Interviewer: What surface does this 83-residue minibinder cover?

Designer: An arginine-rich patch of strands and loops on a bacterial ATP-grasp domain-containing protein. All structures and binding effects here are computed, not measured.

Interviewer: The target is: MRQAVILGSSDTKRTIYLEKAAAQEGVSVTLVDWQDWETYHDLPDAEELLVKIDPPRWTSCSLAKLNQLADGYMHELEQLSRLAKCRAVTFLNEPSVIAGLLDKRACKERLQQAGLPVTETIRLSDCSNDGKLTVEMLLEEMRRQRVHQVFIKPVMGSGAAGVSALRWNARTGQMALYTCALLDADAGLINTKCLRRFSKAKDILPLLRQILALDCIIERWYPKAVHQGCSYDLRAVVQEGKVDFLLARLSKGGPITNLHLNNHPLEITALGLSEQLLEDIAILCRDCVKAYPGLRSAGIDILLEKGHMRPRIIEMNAQGDLIYQDIYHENVIYSHQARMIKNWLQMEALKEAL

The starting binder, our first reference, is: MSDLLFELLLALGFTKEQASQVDFDSPHYNDEPLNLLDDHPEIGKKYFAAVEAFAKENGVDLDFAFDSFTEETLKKFIEFVRQ

This is the structural model for those sequences.
């Protein structure tokens, strides 16, 4: 007997959309809530399982707990991998691949080793401060490399949580920091829904020290393509080697496009991109997924360089909320997942699709 | 936009030869002109002072970075620098 399981949460759009799509395909899926998994570490008693791992809920007001939450989730992913050694379990996305994509540093390194274009990072010199990144180390490396603008991203961050953008001229001392993070007198470092710009060092440096105390990557700040005055990036969804979905995400304000705040989704055809560029993007997306055996459903964020429009991978994810498809009034992403589940329930085709 | 950025460098006081050192085709083209300004501190001081004055006078929030300009604001800024 074969059974399909969602490990997730009952009230998320991704669960609702997949349940609707499964019903339309005439297949049954069983929801296992994360709380039940964490309590019992057990799944339905079937001979063979297909498991789709959806992300647990992280309430992200406090950034101070970000690494602790990520470590806990990585432990649960390891437990799921161990279960698959004792039971016949097939994962839609392998837990080890999910874990690898949660680690932004590891993801960048893997894609670079595969020769794929990424938004490049700045490697800081040997960290003699117990592996902690300091403001002084960041600024000295920016000065040494003659870099005037960077993004600062927590390695294990969810969405735009804790993502910041820094501009600095070493000669003049002029500085600007864009971030949703704030230092609260009682709660410490928190993430808000409001993007703010700081321009005075007295305001920037204390906040930046707290942000950098999270394990962070430092990413080069590429100027992004613009449409009707708005910077944008792209979101692709790739499932079973097919690009099911591609859309633009327009920033409604400020020079920061990687924070995703107040983004406006736009149908890809509205951009008027050339057929060759769209084909190049599709090839790049498929090549990214090929770098991750065991990844059957992926979200890929793509930057287009301002001017030359050359695509670069910002990041990949195995679990993102893929609801932007609503602009097309179609459930393509979850309909495809429902068909993958249906095929697995009826045949052993998934073993051959690797 | 590359043409306007080149024109700005000339208006700031760079020679055509110096301004031609900037590769606006670079994915990091914002750093190219800032590096040129850093190598020529007198012109650099003029640029940073002009950005601050222009932003204040026009009620706009500009960073010192070249990619902070729209084509419209860049045209206005070039005229501001020439005054």
């Amino acid at each position: 007997m074969r059974q399909a399981v969602i490990l997730g949460s009952s009230d998320t759009k991704r669960t609702i959309y997949l349940e609707k799509a499964a019903a339309q395909e005439g297949v049954s899926v069983t929801l296992v809530d994360w709380q039940d998994w964490e309590t019992y570490h057990d799944l339905p008693d079937a001979e063979e399982l297909l498991v789709k791992i959806d992300p647990p809920r992280w309430t992200s007001c406090s950034l101070a707990k970000l690494n602790q939450l990520a470590d806990g989730y990585m432990h649960e992913l390891e437990q799921l991998s161990r279960l698959a050694k004792c039971r016949a379990v097939t994962f839609l996305n392998e837990p080890s691949v999910i874990a690898g994509l949660l680690d932004k540093r590891a993801c960048k390194e893997r894609l670079q080793q595969a020769g794929l274009p990424v938004t490049e990072t700045i490697r800081l010199s040997d960290c003699s401060n117990d592996g902690k990144l300091t403001v002084e180390m960041l600024l000295e490396e920016m000065r040494r490399q003659r870099v005037h603008q960077v993004f600062i991203k927590p390695v294990m961050g969810s969405g735009a949580a804790g993502v910041s953008a820094l501009r600095w001229n070493a000669r003049t001392g002029q500085m600007a920091l864009y971030t949703c993070a704030l230092l609260d007198a009682d709660a410490g470092l928190i993430n808000t829904k409001c993007l703010r710009r700081f321009s005075k060092a007295k305001d920037i440096l204390p906040l930046l020290r707290q942000i950098l105390a999270l394990d962070c990557i430092i990413e080069r700040w590429y100027p992004k393509a613009v449409h009707q005055g708005c910077s944008y990036d792209l979101r692709a969804v790739v499932q079973e080697g097919k690009v099911d979905f591609l859309l633009a995400r327009l920033s409604k304000g400020g020079p920061i496009t990687n924070l995703h705040l107040n983004n406006h989704p736009l149908e890809i055809t509205a951009l008027g991109l050339s057929e060759q560029l769209l084909e190049d993007i599709a090839i790049l997306c498929r090549d990214c997924v090929k770098a991750y055996p065991g990844l059957r459903s992926a979200g890929i964020d793509i930057l287009l360089e301002k001017g030359h429009m050359r695509p670069r991978i910002i990041e990949m994810n195995a679990q993102g909320d893929l609801i932007y498809q609503d602009i097309y009034h179609e459930n393509v992403i979850y309909s495809h997942q429902a068909r993958m589940i249906k095929n697995w329930l009826q045949m052993e085709a998934l073993k051959e699709a690797l | 936009m590359s043409d306007l950025l080149f024109e700005l460098l000339l208006a700031l006081g760079f020679t055509k030869e110096q301004a031609s050192q900037v590769d606006f085709d670079s994915p990091h083209y914002n750093d190219e002109p800032l590096n040129l300004l850093d190598d020529h501190p007198e012109i650099g001081k003029k640029y940073f002072a002009a950005v601050e004055a222009f932003a204040k006078e026009n009620g706009v929030d500009l960073d010192f970075a070249f990619d902070s300009f729209t084509e419209e604001t860049l045209k206005k800024f070039i005229e501001f620098v020439r005054q």

Binder Ser20 has no steady contact, while Asn35 rests against target Arg146. Does swapping Ser20 to Lys and Asn35 to Phe sacrifice binding strength?

Designer: Yes, predicted strength falls sharply. No reliable binding arrangement emerges, so neither swap can be singled out. Throughout, residues numbered above 100 are the target's, and the rest the binder's.

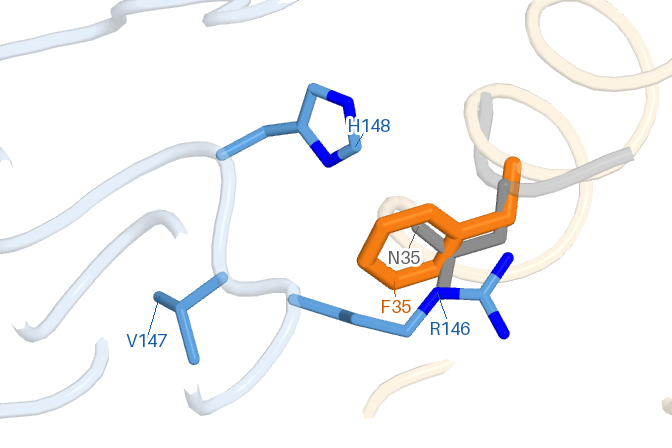
Asn35 to Phe near Arg146 and His148, with the old side chain gray, the new orange and target residues blue. Throughout, dashed lines are the polar contacts of just the one model drawn; some don't hold up in repeat predictions, and the text doesn't count them.

Interviewer: Asp31 hydrogen-bonds to His148 and salt-bridges Arg220; Lys45 has no steady partner. Do Asp31 to Asn and Lys45 to Glu raise, lower or preserve binding?

Designer: They lower predicted binding. Asn31 keeps the bond to His148's backbone but loses the salt bridge, suggesting that the charge matters.

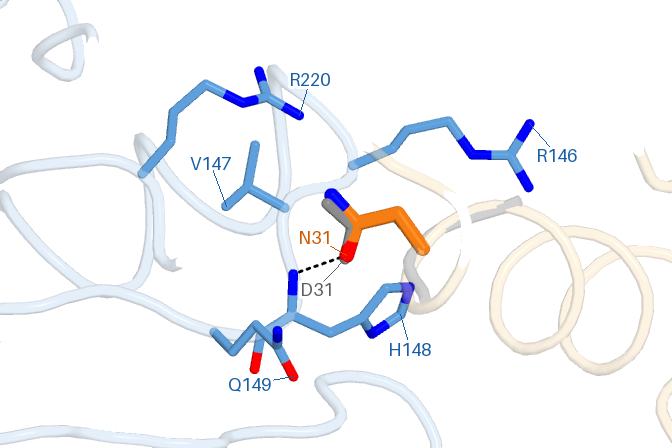
Asp31 to Asn near His148 and Arg220.

Interviewer: Phe64 lies against Arg167, Trp168, Asn169 and Gln174; Leu37 is off the interface. Are Leu37 to Tyr and Phe64 to Leu tolerated without loss of affinity?

Designer: No, expected affinity drops steeply, and the binder's placement is uncertain. Leucine may cover these strands less well than a flat ring, though Tyr37 could contribute.

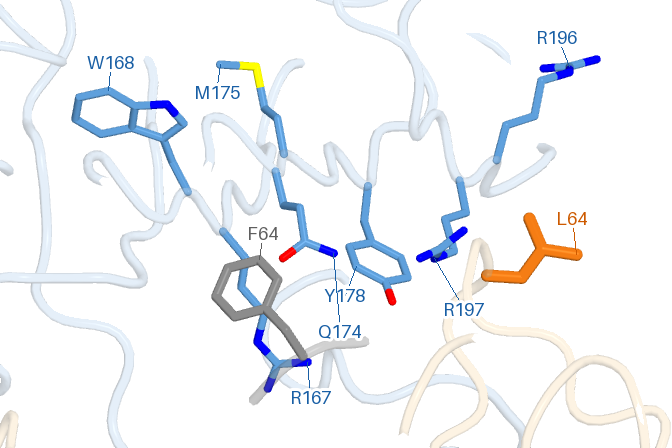
Phe64 to Leu, overlaid on the reference pose, near Arg167, Trp168 and Gln174.

Interviewer: Asp61 salt-bridges Arg197, and Ala65 touches Arg167. Would Asp61 to Trp with Ala65 to Glu strengthen the grip?

Designer: No, the modelled grip is far weaker, with no dependable complex. Losing the charge pair or crowding the loop could be responsible.

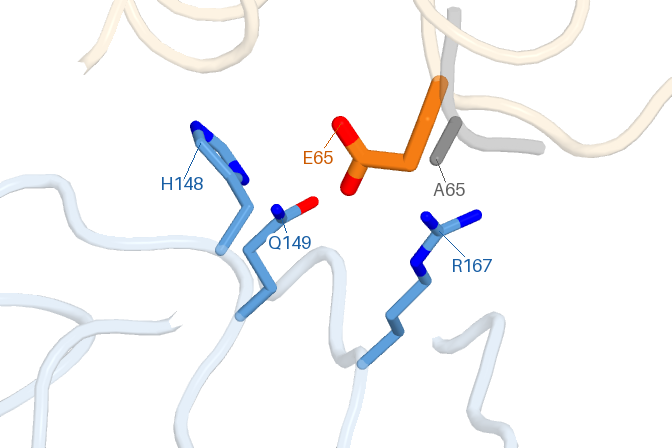
Ala65 to Glu near Gln149 and Arg167.

Interviewer: Asn35 bonds to Arg146 through its backbone, and Ala65 meets Arg167. Do Asn35 to Ser and Ala65 to Ser disrupt association?

Designer: Yes, predicted association suffers. Ser35 keeps those contacts and Ser65 adds hydrogen bonds to Gln149 and Arg167, but Asp63 loses its salt bridge to Arg197, which may outweigh the gains.

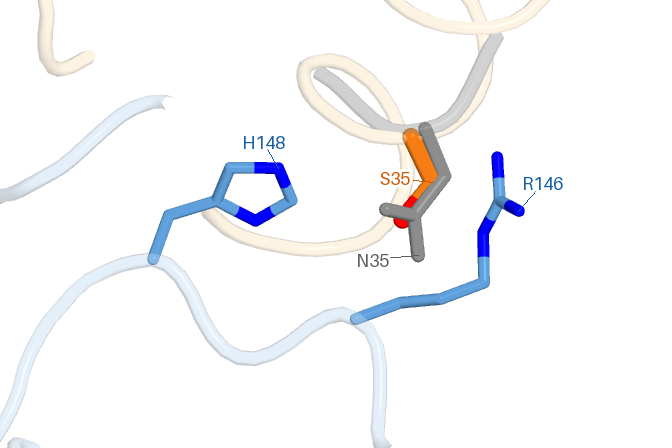
Asn35 to Ser near Arg146 and His148.

Interviewer: Phe48 covers Asn169, Thr172 and Gln174, while Asp61 pairs with Arg197. Do Phe48 to Arg and Asp61 to Asn sacrifice strength?

Designer: Yes, a large loss is predicted, and the mutant has no convincing placement. Both swaps make the binder more positive, which probably suits this basic surface poorly.

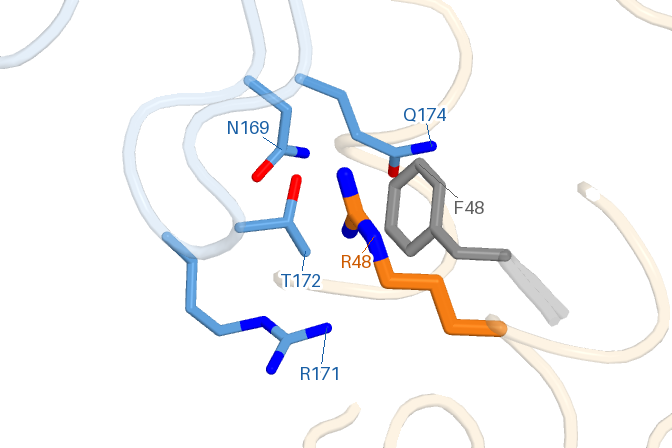
Phe48 to Arg, overlaid on the reference pose, near Asn169, Thr172 and Gln174.

Interviewer: Asp25 bonds to His308 and Arg310, and Asp31 to His148 and Arg220. Do Asp25 to Glu and Asp31 to Asn raise, lower or preserve binding?

Designer: They lower it in the prediction. Glu25 keeps His308 but loses the backbone bond to Arg310. Asn31 again lacks the Arg220 salt bridge, a plausible shared cause.

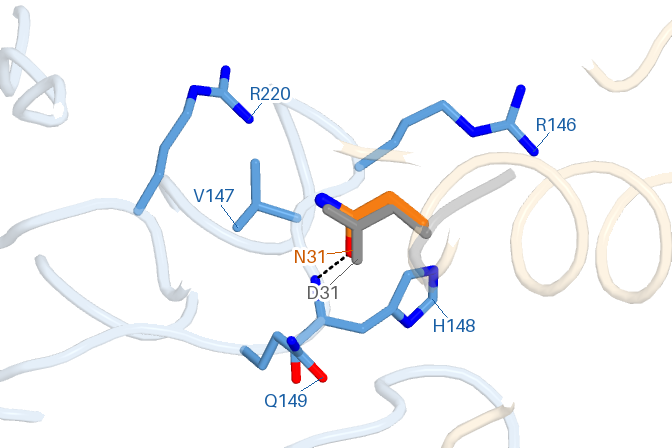
Asp31 to Asn near His148, Gln149 and Arg220.

Interviewer: Asp67 contacts Gln149 and Pro223 and salt-bridges Arg167, as Asp31 does Arg220. Are Asp31 to Asn and Asp67 to Glu tolerated?

Designer: No, computed affinity falls greatly. Glu67 keeps its partners, but the Arg220 bridge goes, as does Asp63's bridge to Arg197. The longer side chain may displace its loop, compounding the loss at 31.

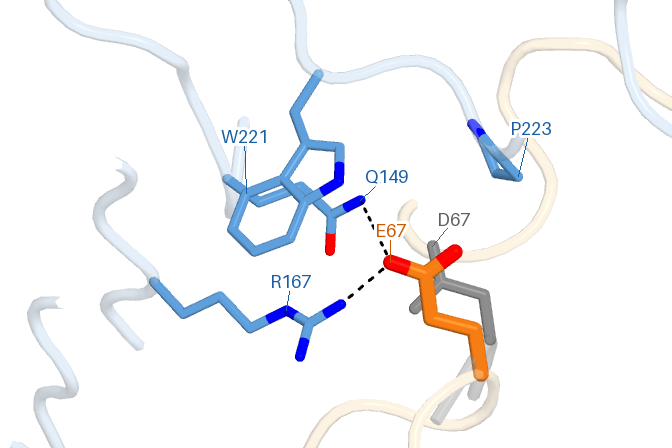
Asp67 to Glu near Gln149, Arg167 and Pro223.

Interviewer: Neither Val60, in a loop, nor Leu74, in helix 5, steadily touches the target. Would Val60 to Ile and Leu74 to Ala strengthen the grip?

Designer: Yes, predicted binding strengthens, and this mutant becomes the reference. Neither new residue engages the target, so contacts don't explain the gain.

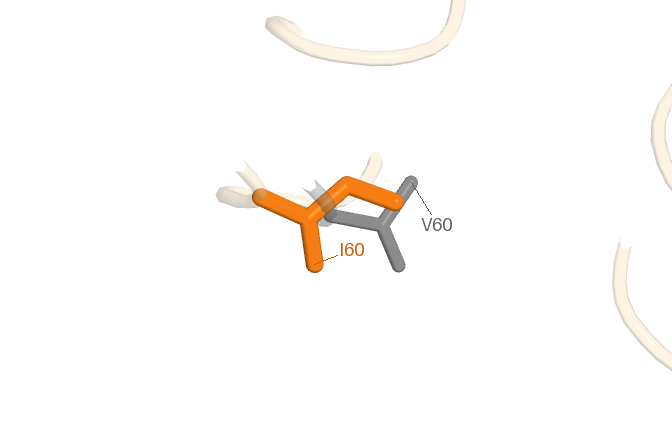
Val60 to Ile, with no target residue close enough to draw.

Interviewer: Asn30 hydrogen-bonds to Gln149; Asp3 has no steady partner. Do Asp3 to Glu and Asn30 to Ser disrupt association?

Designer: No, modelled association improves, and both swaps join the reference. Ser30 keeps the bond and also touches Pro223. Its smaller size may fit better, though Glu3 could help without direct contact.

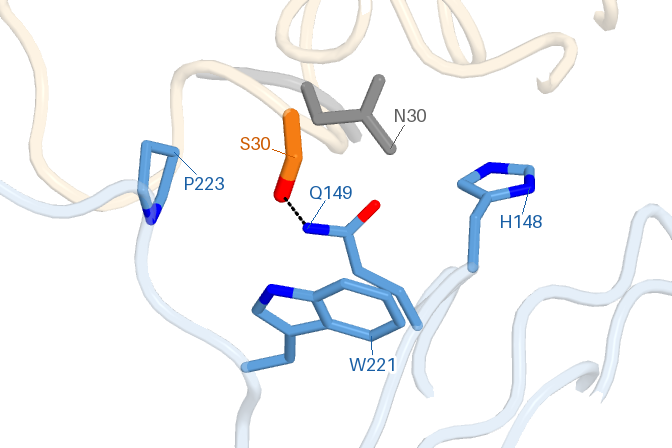
Asn30 to Ser near Gln149 and Pro223.

Interviewer: Ser30 now meets Gln149 and Pro223, while Ala55 makes no lasting contact. Do Ser30 to Asn and Ala55 to Lys sacrifice strength?

Designer: Yes, predicted strength drops heavily. Asn30 touches Gln149 without a hydrogen bond, and Lys55 sits near Arg197, where like charges probably repel.

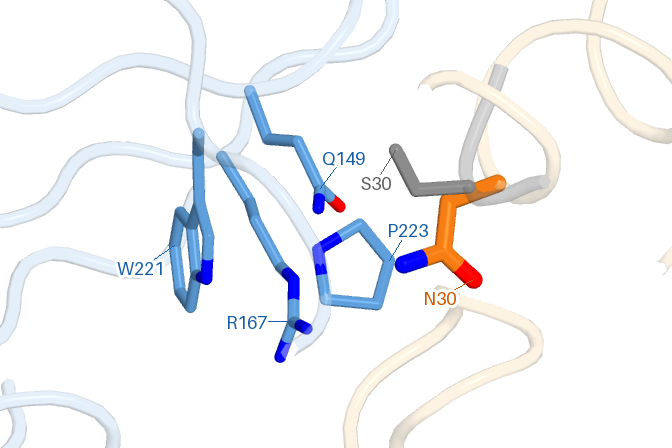
Ser30 to Asn near Gln149 and Pro223.

Interviewer: Leu34 leans on His148; Asp38 now bonds to Asn169 and salt-bridges Arg171. Do Leu34 to Trp and Asp38 to Asn raise, lower or preserve binding?

Designer: They greatly lower expected binding. Trp34 also reaches Asn169, but Phe48 loses its contact there, and Asn38 cannot form the salt bridge. Crowding and lost charge may both count.

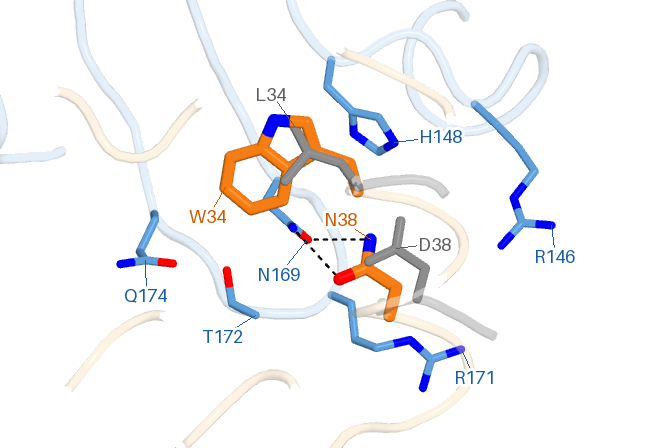
Leu34 to Trp and Asp38 to Asn near His148, Asn169 and Arg171.

Interviewer: Pro33 is off the interface, while Asp67 pairs with Arg167 and meets Gln149 and Pro223. Are Pro33 to Ala and Asp67 to Asn tolerated?

Designer: Yes, and predicted affinity even improves, making this the reference. Asn67 hydrogen-bonds to Gln149 and Arg167, so charge seems dispensable here. His28 trades its bond to Arg220 for one to Glu120, Asn35 gains one to Arg146's backbone, and Ser30 loses its bond to Gln149. Removing proline may let helix 3 settle differently, but either swap could be responsible.

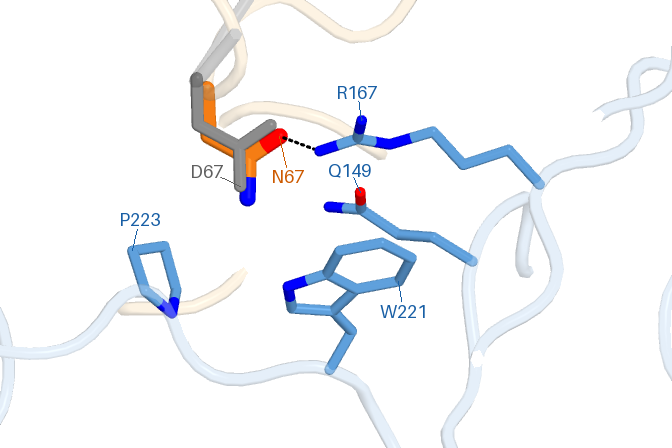
Asp67 to Asn near Gln149, Arg167 and Pro223.

Interviewer: Asp38 bonds to Asn169 and Arg171, and Phe48 spans Asn169, Thr172 and Gln174. Would Asp38 to Leu and Phe48 to Tyr strengthen the grip?

Designer: No, the modelled grip weakens. Tyr48 bonds to Asn169 but leaves Gln174, while Leu38 keeps Arg171 and loses Asn169. Leucine may be a poor match for that polar spot.

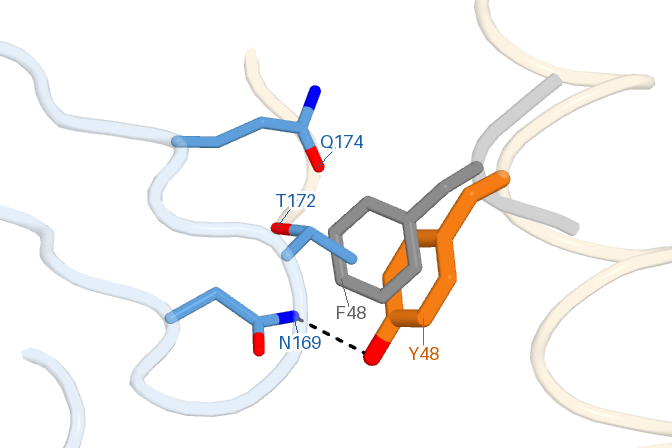
Phe48 to Tyr near Asn169, Thr172 and Gln174.

Interviewer: Pro27 sits against Tyr222 and Glu305, and Leu34 against His148. Do Pro27 to Phe and Leu34 to Asn disrupt association?

Designer: Yes, severe disruption is predicted, with no trustworthy arrangement. The loop may need proline's compact rigidity, or His148 a nonpolar neighbor.

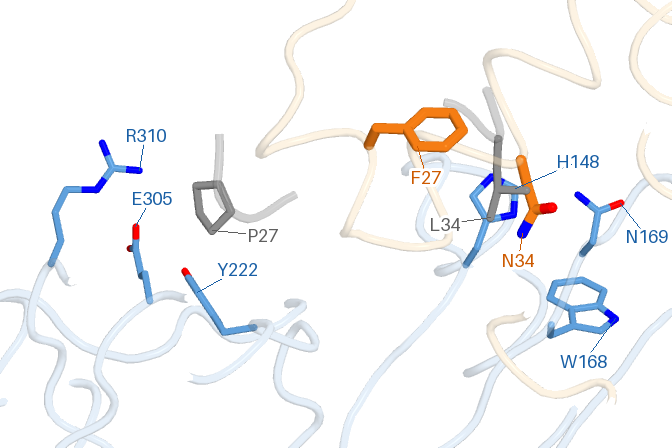
Pro27 to Phe and Leu34 to Asn, overlaid on the reference pose, near His148, Tyr222 and Glu305.

Interviewer: Asn35 now bonds to Arg146 and His148, and Phe48 still spans Asn169, Thr172 and Gln174. Do Asn35 to Glu and Phe48 to Ser sacrifice strength?

Designer: Yes, computed strength falls sharply. The binder shifts, Glu35 touches Arg146 without those hydrogen bonds, and Ser48 only grazes Thr172 and Gln174. Serine is probably too small to replace the ring, though both swaps lose contacts.

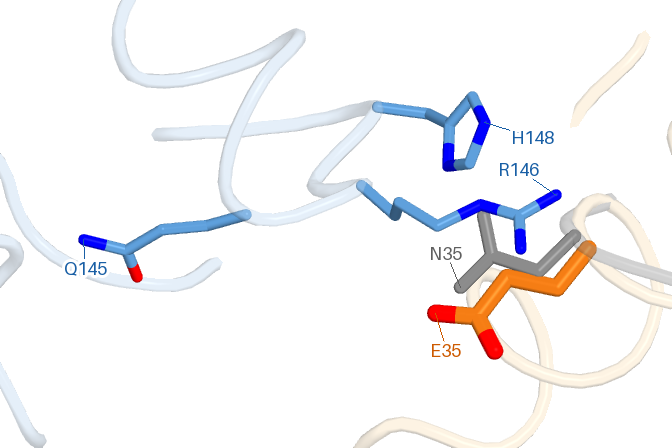
Asn35 to Glu near Arg146 and His148.

Interviewer: Asp25 holds His308 and Arg310; Asp31 meets Val147, His148 and Arg220. Do Asp25 to Ser and Asp31 to Thr raise, lower or preserve binding?

Designer: They lower predicted binding drastically, leaving the binder's position unresolved. Removing two acids beside target arginines is a likely cause.

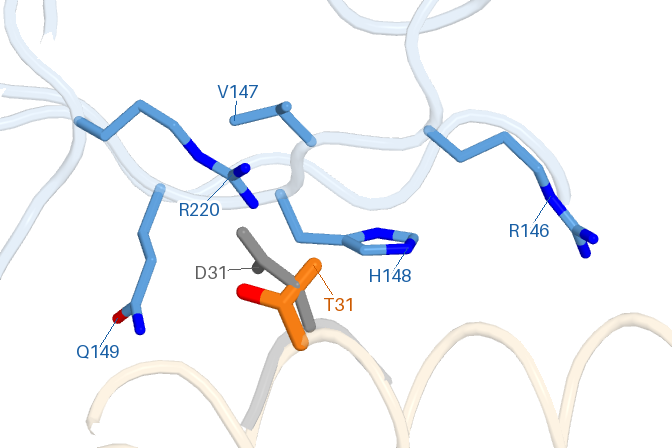
Asp31 to Thr, overlaid on the reference pose, near His148 and Arg220.

Interviewer: Which design comes out best overall?

Designer: The one carrying Asp3 to Glu, Asn30 to Ser, Pro33 to Ala, Val60 to Ile, Asp67 to Asn and Leu74 to Ala. It is predicted to bind far better than the start, with a confidently modelled interface.

Its sequence is: MSELLFELLLALGFTKEQASQVDFDSPHYSDEALNLLDDHPEIGKKYFAAVEAFAKENGIDLDFAFNSFTEETAKKFIEFVRQ

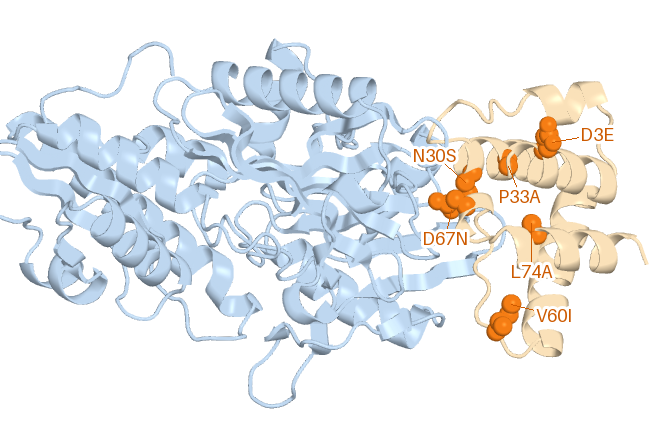
The final complex, with the target pale blue, the binder pale orange and side chains that differ from the start as orange spheres.

Interviewer: What does this target want from a binder?

Designer: The predictions favor acids facing its arginines: Asp31 at Arg220, Asp39 at Arg146, Asp61 at Arg197, and Asp63 at Arg167 and Arg197. They favor the rings of Phe48 and Phe64 around Asn169 and Gln174, with Pro27 on Tyr222 and Leu34 on His148. Short polar side chains suit the rest: aspartate at 25 and 38, serine at 30, and asparagine at 35 and 67.

They argue against neutralizing Asp31, adding positive charge near Arg197, shrinking either phenylalanine, or enlarging residues 27, 34, 35 and 67. Because every mutant carries two swaps, each preference remains an inference.